A minibinder against a GCN5-related N-acetyltransferase

The target was a GCN5-related N-acetyltransferase from Leadbetterella byssophila.

Target sequence: MIQTYRPQWKGDFERLNRAWIEKLFVMEPQDYQLFNDPENEVIQGDGMIFFILEEGSPVATAGVKPYGEHGFELVKMAVDEKARGKGYARQLCMHAIDFAKQKGKEFIVLYTHSSLTPALALYKSLGFENVEVENGKYARADVKMQLNIWKVTKNP

Starting binder: SEVERLREDIAYIKEYMRLLVEKIAEMAASPEDFEFWIQVNIDLLKRQKRRLVEVQAELAEAERRERAQ

Predicted structure:
Amino acid sequence: MIQTYRPQWKGDFERLNRAWIEKLFVMEPQDYQLFNDPENEVIQGDGMIFFILEEGSPVATAGVKPYGEHGFELVKMAVDEKARGKGYARQLCMHAIDFAKQKGKEFIVLYTHSSLTPALALYKSLGFENVEVENGKYARADVKMQLNIWKVTKNP
Amino acid sequence: SEVERLREDIAYIKEYMRLLVEKIAEMAASPEDFEFWIQVNIDLLKRQKRRLVEVQAELAEAERRERAQ
């Protein structure tokens, strides 16, 4: 079901995310930077971009990028409008959490907007909690959330 | 330099505010579809106005420091 980034899906990553960003907000330089070079902006190091496909076509995506030494930032969560209501956002979030555990990360953060109520409800249901937002990466972001991950350190 | 970066930040903030005004106007052409989101983007615009004032004050202070050197 969930697959990792391939260069052929770079355009789909952008398309799925631009659909909600441009509809509801204004694209920012950080959006363009990330979409123009996701391999260096997200994947470099130990990050990754995940996809869910229907009939061979990406319909949902999310990325995790390094955040300091010990965390990931969950970035660019998007589900195609026609694919909503199938639990794909939850599946991608849960997969990102599992991926972070496998990479030995201690936490995941994300930035979002307080008006994106379904996303906020999803993150809260998965154990994310509001934390203080600093000068944000995006002008549109007014919420920062964090999930602390149990270390799976039986054998470092 | 600090002054140059602050001037670039101001230019960016002003351009982003211009785009927000355009987005709000675009949404206002179909207000029944976007009433909630018009207000969201108005609030973002207000936040950028506050940020612009803050960065302009930082620039003025940075310019004073450079003159004192």

Nothing was measured in a laboratory; all structures and outcomes were computed predictions.

The Leu44Phe/Gln48Lys mutant was predicted to be a far worse binder than the starting design, which served as the initial reference. In the binder's second helix, Leu44 had rested against target Phe25 and Arg140, while Gln48 grazed target Ala139. The mutant could not be placed reliably, so its contacts offered no explanation.

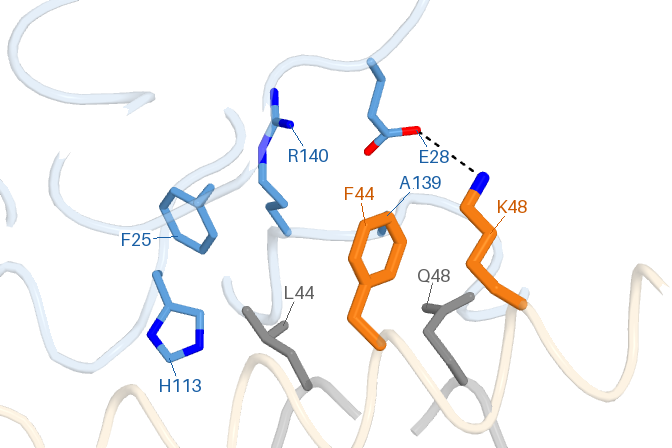
Leu44Phe/Gln48Lys near target Phe25, Ala139 and Arg140, with old side chains gray, new ones orange and target residues blue. The close-ups each come from a single predicted structure, whose polar contacts are dashed; only those that persist from model to model count as bonds in the text.

With Leu44Tyr/Gln48Asp, the binder was expected to bind less avidly. Tyr44 kept leucine's partners and added hydrogen bonds to the backbone of target Ala139 and Arg140, while Asp48 made no lasting contact. Binder Tyr16 also bonded to the backbone of target Val26. The larger ring or the new charge may have cost more than these bonds repaid.

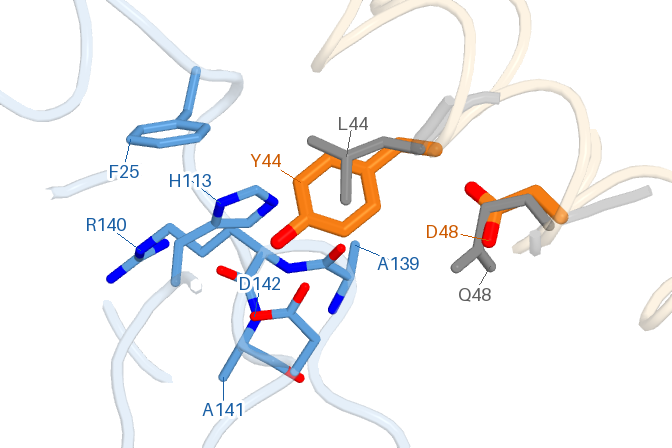
Leu44Tyr/Gln48Asp near target Phe25, Ala139 and Arg140.

Assessed against the target, Asp9Glu/Tyr12Asp was computed to bind more strongly, and it became the reference. In the binder's first helix, position 9 had no stable contact before or after, and Asp12 gave up tyrosine's packing against target Pro29. That contact appeared dispensable, although its loss did not explain the gain.

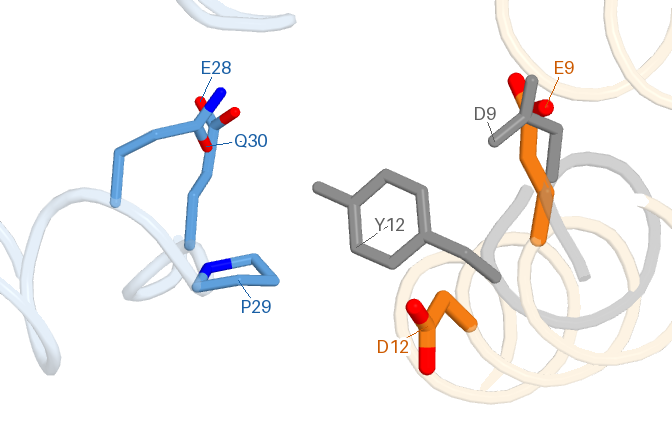
Asp9Glu/Tyr12Asp with target Glu28, Pro29 and Gln30.

Predicted binding after Tyr16Ile/Leu19Val remained comparable, and the reference was kept. In the first helix, Ile16 retained target Glu28 and Ala139 but exchanged Val26 for Pro29, while binder Val19 still met target Val26. Gains elsewhere, including a hydrogen bond from binder Arg47 to the backbone of target Ala141, brought no net benefit.

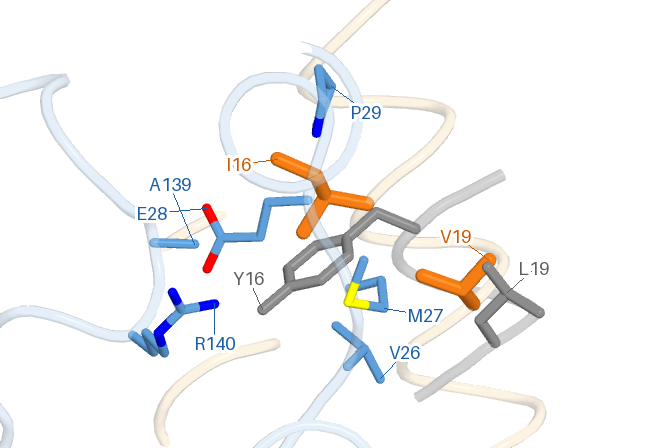
Tyr16Ile/Leu19Val near target Val26, Glu28, Pro29 and Ala139.

The Tyr16Phe/Leu44Ile mutant was predicted to bind about as strongly as the reference and was not retained. Phe16 kept tyrosine's contacts with target Val26, Glu28 and Ala139, suggesting that the hydroxyl mattered little. Ile44 preserved the packing against target Phe25 and Arg140 and added Ala139, consistent with a site that accepted either branched hydrocarbon.

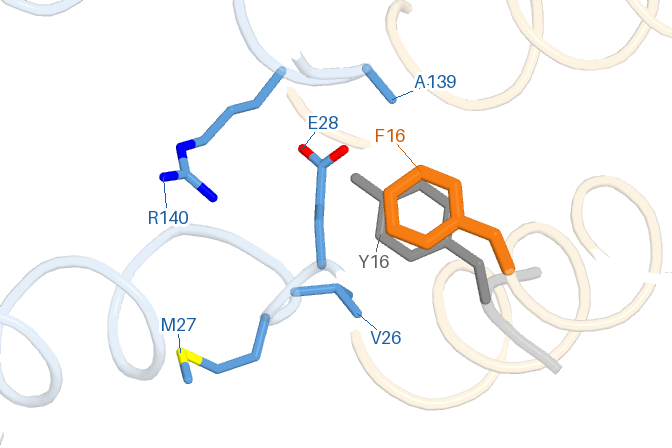
Tyr16Phe near target Val26, Glu28 and Ala139.

Val40Met/Gln48Glu was modelled as a much worse binder than the reference. In the second helix, Val40 had lain against target His113, and Gln48 had brushed target Ala139. No dependable complex emerged, leaving it unclear whether the longer methionine or the new acid was responsible.

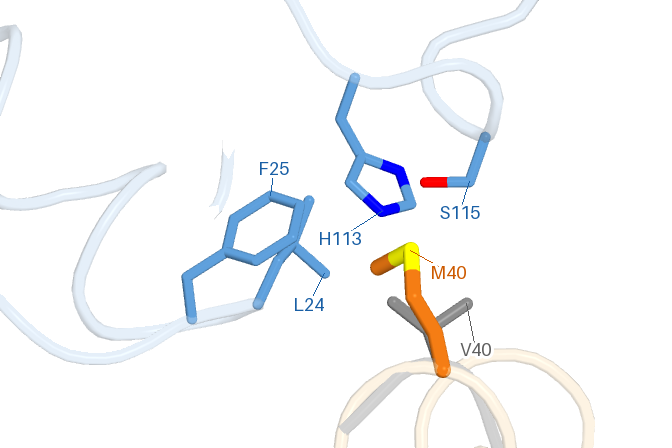
Val40Met laid onto the earlier design's pose, near target Phe25, His113 and Ser115.

With Tyr16Lys/Asn41Trp, the binder was expected to bind far less avidly. The pair removed the ring that met target Val26, Glu28 and Ala139, along with the small second-helix amide that hydrogen-bonded to the backbone of target Leu24. Tryptophan plausibly could not reproduce that bond, but the mutant's placement was too uncertain to tell.

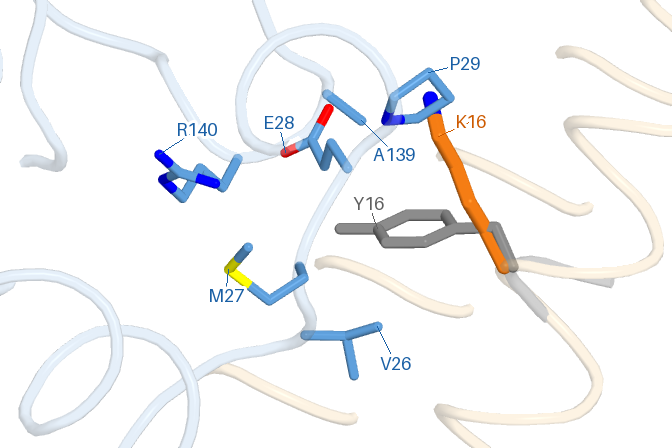
Tyr16Lys laid onto the earlier design's pose, near target Val26, Glu28 and Ala139.

For Leu20Tyr/Arg47Val, computed binding to the target was much weaker. Tyr20 still met target Val26, but Val47 lost arginine's hydrogen bond to the backbone of target Ala139. Binder Tyr16 also left target Val26 and Ala139 for Pro29. Crowding by the new ring, a helical turn away, and the missing bond could each have contributed.

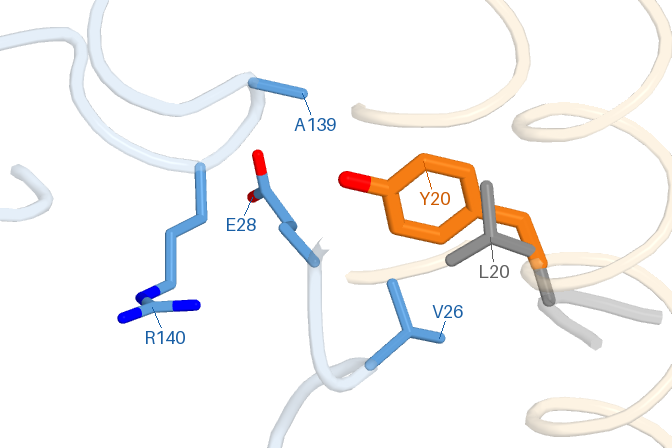
Leu20Tyr near target Val26, Glu28 and Ala139.

Modelled binding after Leu20Ala/Met27Leu improved, and this mutant became the reference. Both first-helix positions loosened their contacts: Ala20 only skimmed target Val26, and Leu27 only skimmed target Lys23 and Leu24. However, binder Lys23 shifted from target Val26 to Phe25, binder Phe34 reached target Lys23, and binder Leu44 reached target His113. Shorter side chains may have let the surfaces settle together.

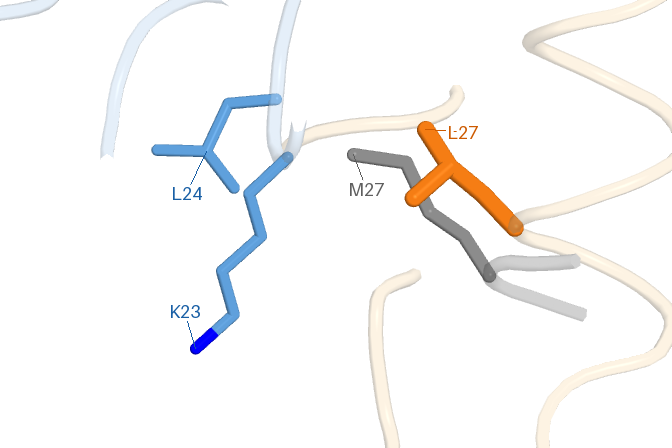
Met27Leu beside target Lys23 and Leu24.

The Arg47Ser/Arg51Gly mutant was predicted to bind less strongly. In the reference, these second-helix arginines lay against target Asp142 and Asn135, respectively. Neither replacement held a contact, and binder Leu44 lost target His113. Long side chains seemed useful here, although glycine might also have destabilized the helix.

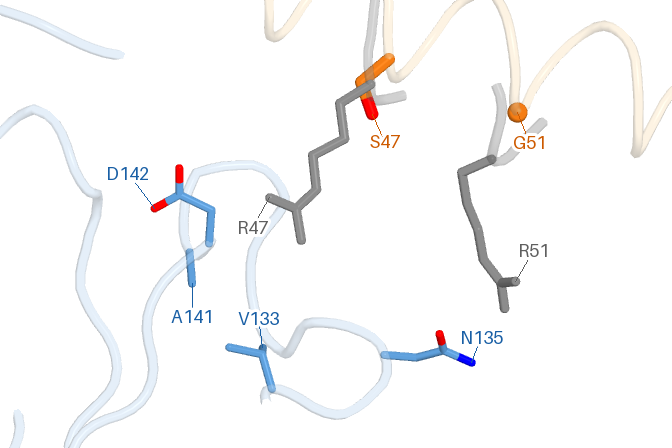
Arg47Ser/Arg51Gly near target Asn135 and Asp142.

Phe36Ser/Trp37Tyr was computed to be a far poorer binder than the reference. In the second helix, Phe36 had touched target Ser115, and Trp37 had spanned target Leu24, Phe25, Ser115 and Leu116. Ser36 had no lasting partner, and Tyr37 kept only Leu24. The broad indole apparently bridged two target segments that the smaller residues could not.

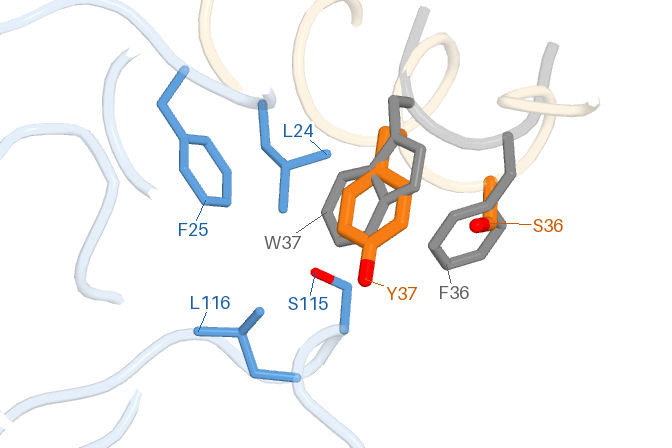
Phe36Ser/Trp37Tyr near target Leu24, Phe25, Ser115 and Leu116.

With Trp37Asn/Leu44Glu, the binder was expected to hold the target much less tightly. Both original side chains had met target Phe25, and no reliable arrangement was found without them. Polar replacements were probably ill suited to covering this nonpolar ring, since burying them requires shedding water.

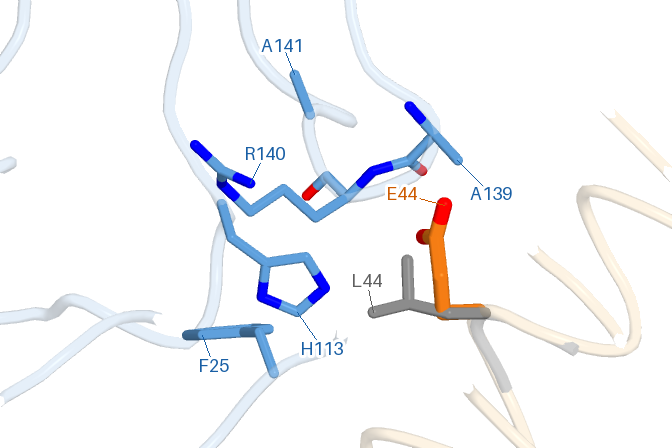
Leu44Glu laid onto the earlier design's pose, near target Phe25, His113 and Arg140.

On assessment, Leu44Tyr/Arg47Trp was predicted to bind far less strongly. Leu44 had fitted against target Phe25, His113 and Arg140, and Arg47 against target Asp142. The new contacts could not be established, but every mutant with a ring at binder position 44 had fared worse, suggesting limited room.

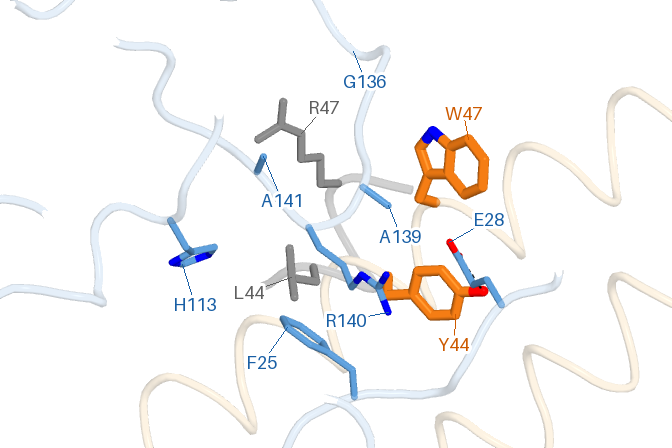
Leu44Tyr/Arg47Trp near target Phe25, His113, Ala139 and Arg140.

Computed binding after Leu27Tyr/Phe36Leu deteriorated sharply. Leu27 had lightly touched target Lys23 and Leu24, while Phe36 had leaned on target Ser115. Without a trustworthy complex, crowding at the first position could not be distinguished from loss of the ring at the second.

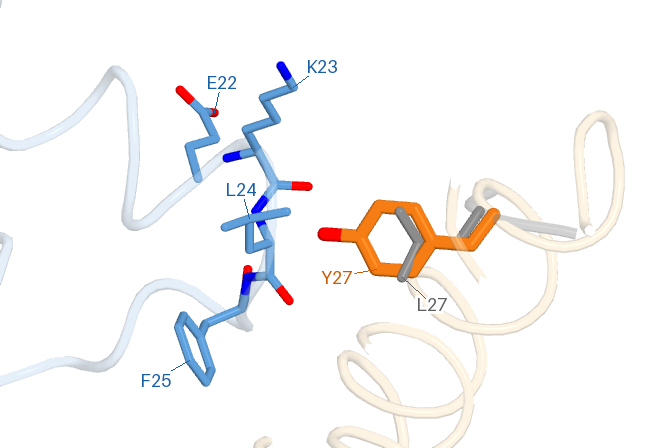
Leu27Tyr laid onto the earlier design's pose, near target Lys23 and Leu24.

The Phe34Leu/Leu44Lys mutant was predicted to bind much more weakly. In the binder's loop, Leu34 lost phenylalanine's contacts with target Lys23 and Leu24. Lys44 traded leucine's packing for a salt bridge with target Glu28, but lay near the like charge of target Arg140. Binder Tyr16, Arg47 and Gln48 also lost contacts. The salt bridge apparently could not offset the repulsion and lost packing.

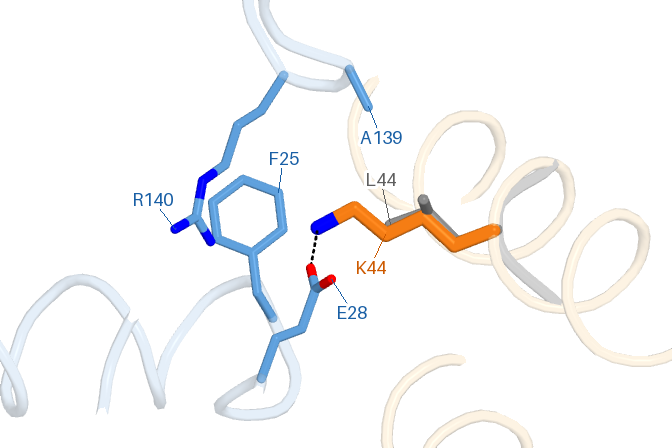
Leu44Lys near target Phe25, Glu28 and Arg140, with the old binder laid onto the new pose.

Leu44Asp/Arg51Met was modelled as a far worse binder than the reference. It replaced the arginine touching target Asn135 and put a short acid where leucine had covered target Phe25. No convincing complex resulted. Together with the glutamate and lysine mutants, this suggested that binder position 44 disfavored either charge, although it was never mutated alone.

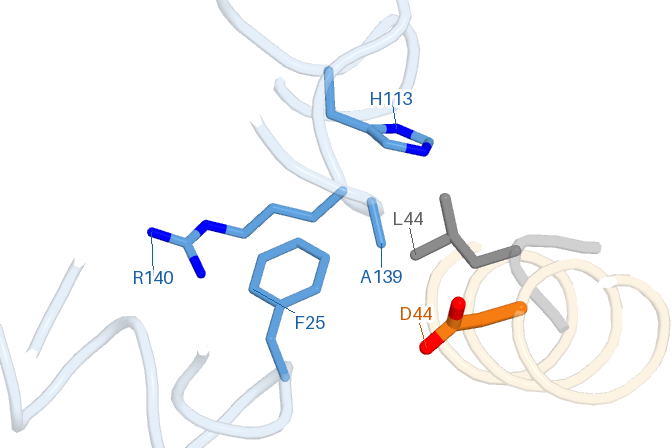
Leu44Asp near target Phe25, His113 and Arg140.

With Leu19Gly/Leu27Gln, the binder was expected to bind more avidly, and both mutations were kept. Gly19 surrendered most of leucine's contact with target Val26, while Gln27 replaced a glancing touch with hydrogen bonds to the backbone of target Lys23 and Leu24. Binder Glu32 gained a salt bridge with target Lys23, and binder Val40 lost target His113. An amide suits the exposed backbone at the end of a target helix, which may explain the gain, though the two mutations were not separated.

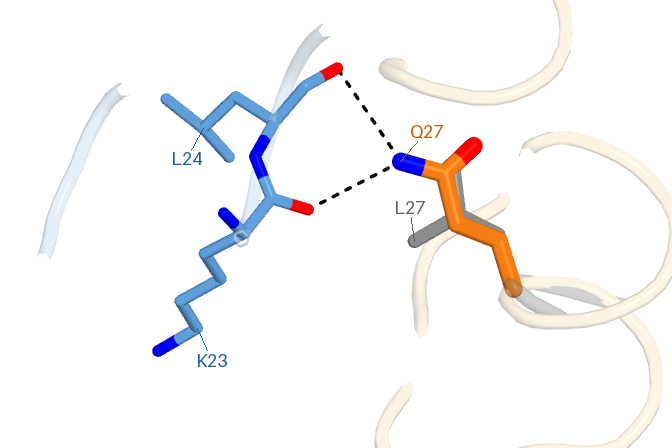
Leu27Gln beside target Lys23 and Leu24.

The best design overall carried Asp9Glu/Tyr12Asp/Leu19Gly/Leu20Ala/Met27Gln. It was predicted to bind far better than the start, with a confidently modelled interface.

Final binder: SEVERLREEIADIKEYMRGAVEKIAEQAASPEDFEFWIQVNIDLLKRQKRRLVEVQAELAEAERRERAQ

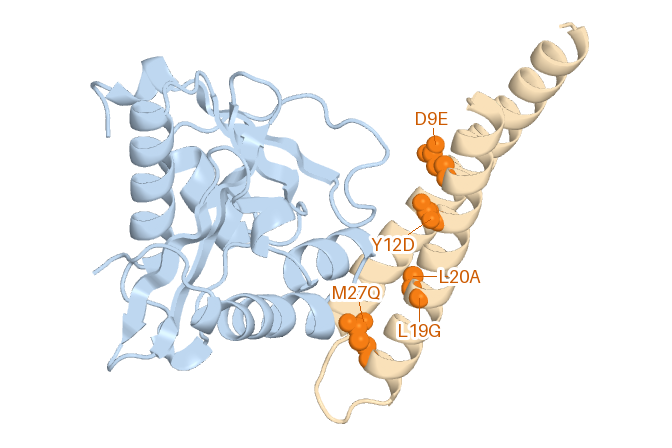
The whole final complex, with the target pale blue, the binder pale orange and side chains that differ from the start as orange spheres.

For this target, the predictions favored a nonpolar center around target Phe25, formed by a broad aromatic at binder position 37 and a branched aliphatic at 44, with binder Phe34 and Phe36 alongside. Around it, they favored hydrogen bonds to the target backbone from binder Lys23, Gln27, Asn41 and Arg47, supported by binder Glu32 pairing with target Lys23 and binder Arg51 reaching target Asn135. Binder position 16 accepted tyrosine, phenylalanine or isoleucine, and positions 19 and 20 could be small. Because mutations always came in pairs, these preferences remained inferences. The predictions argued against rings or charges at binder position 44, bulky aromatics at 20, 27 or 41, and replacing the aromatics at 34, 36 and 37 or the arginines at 47 and 51.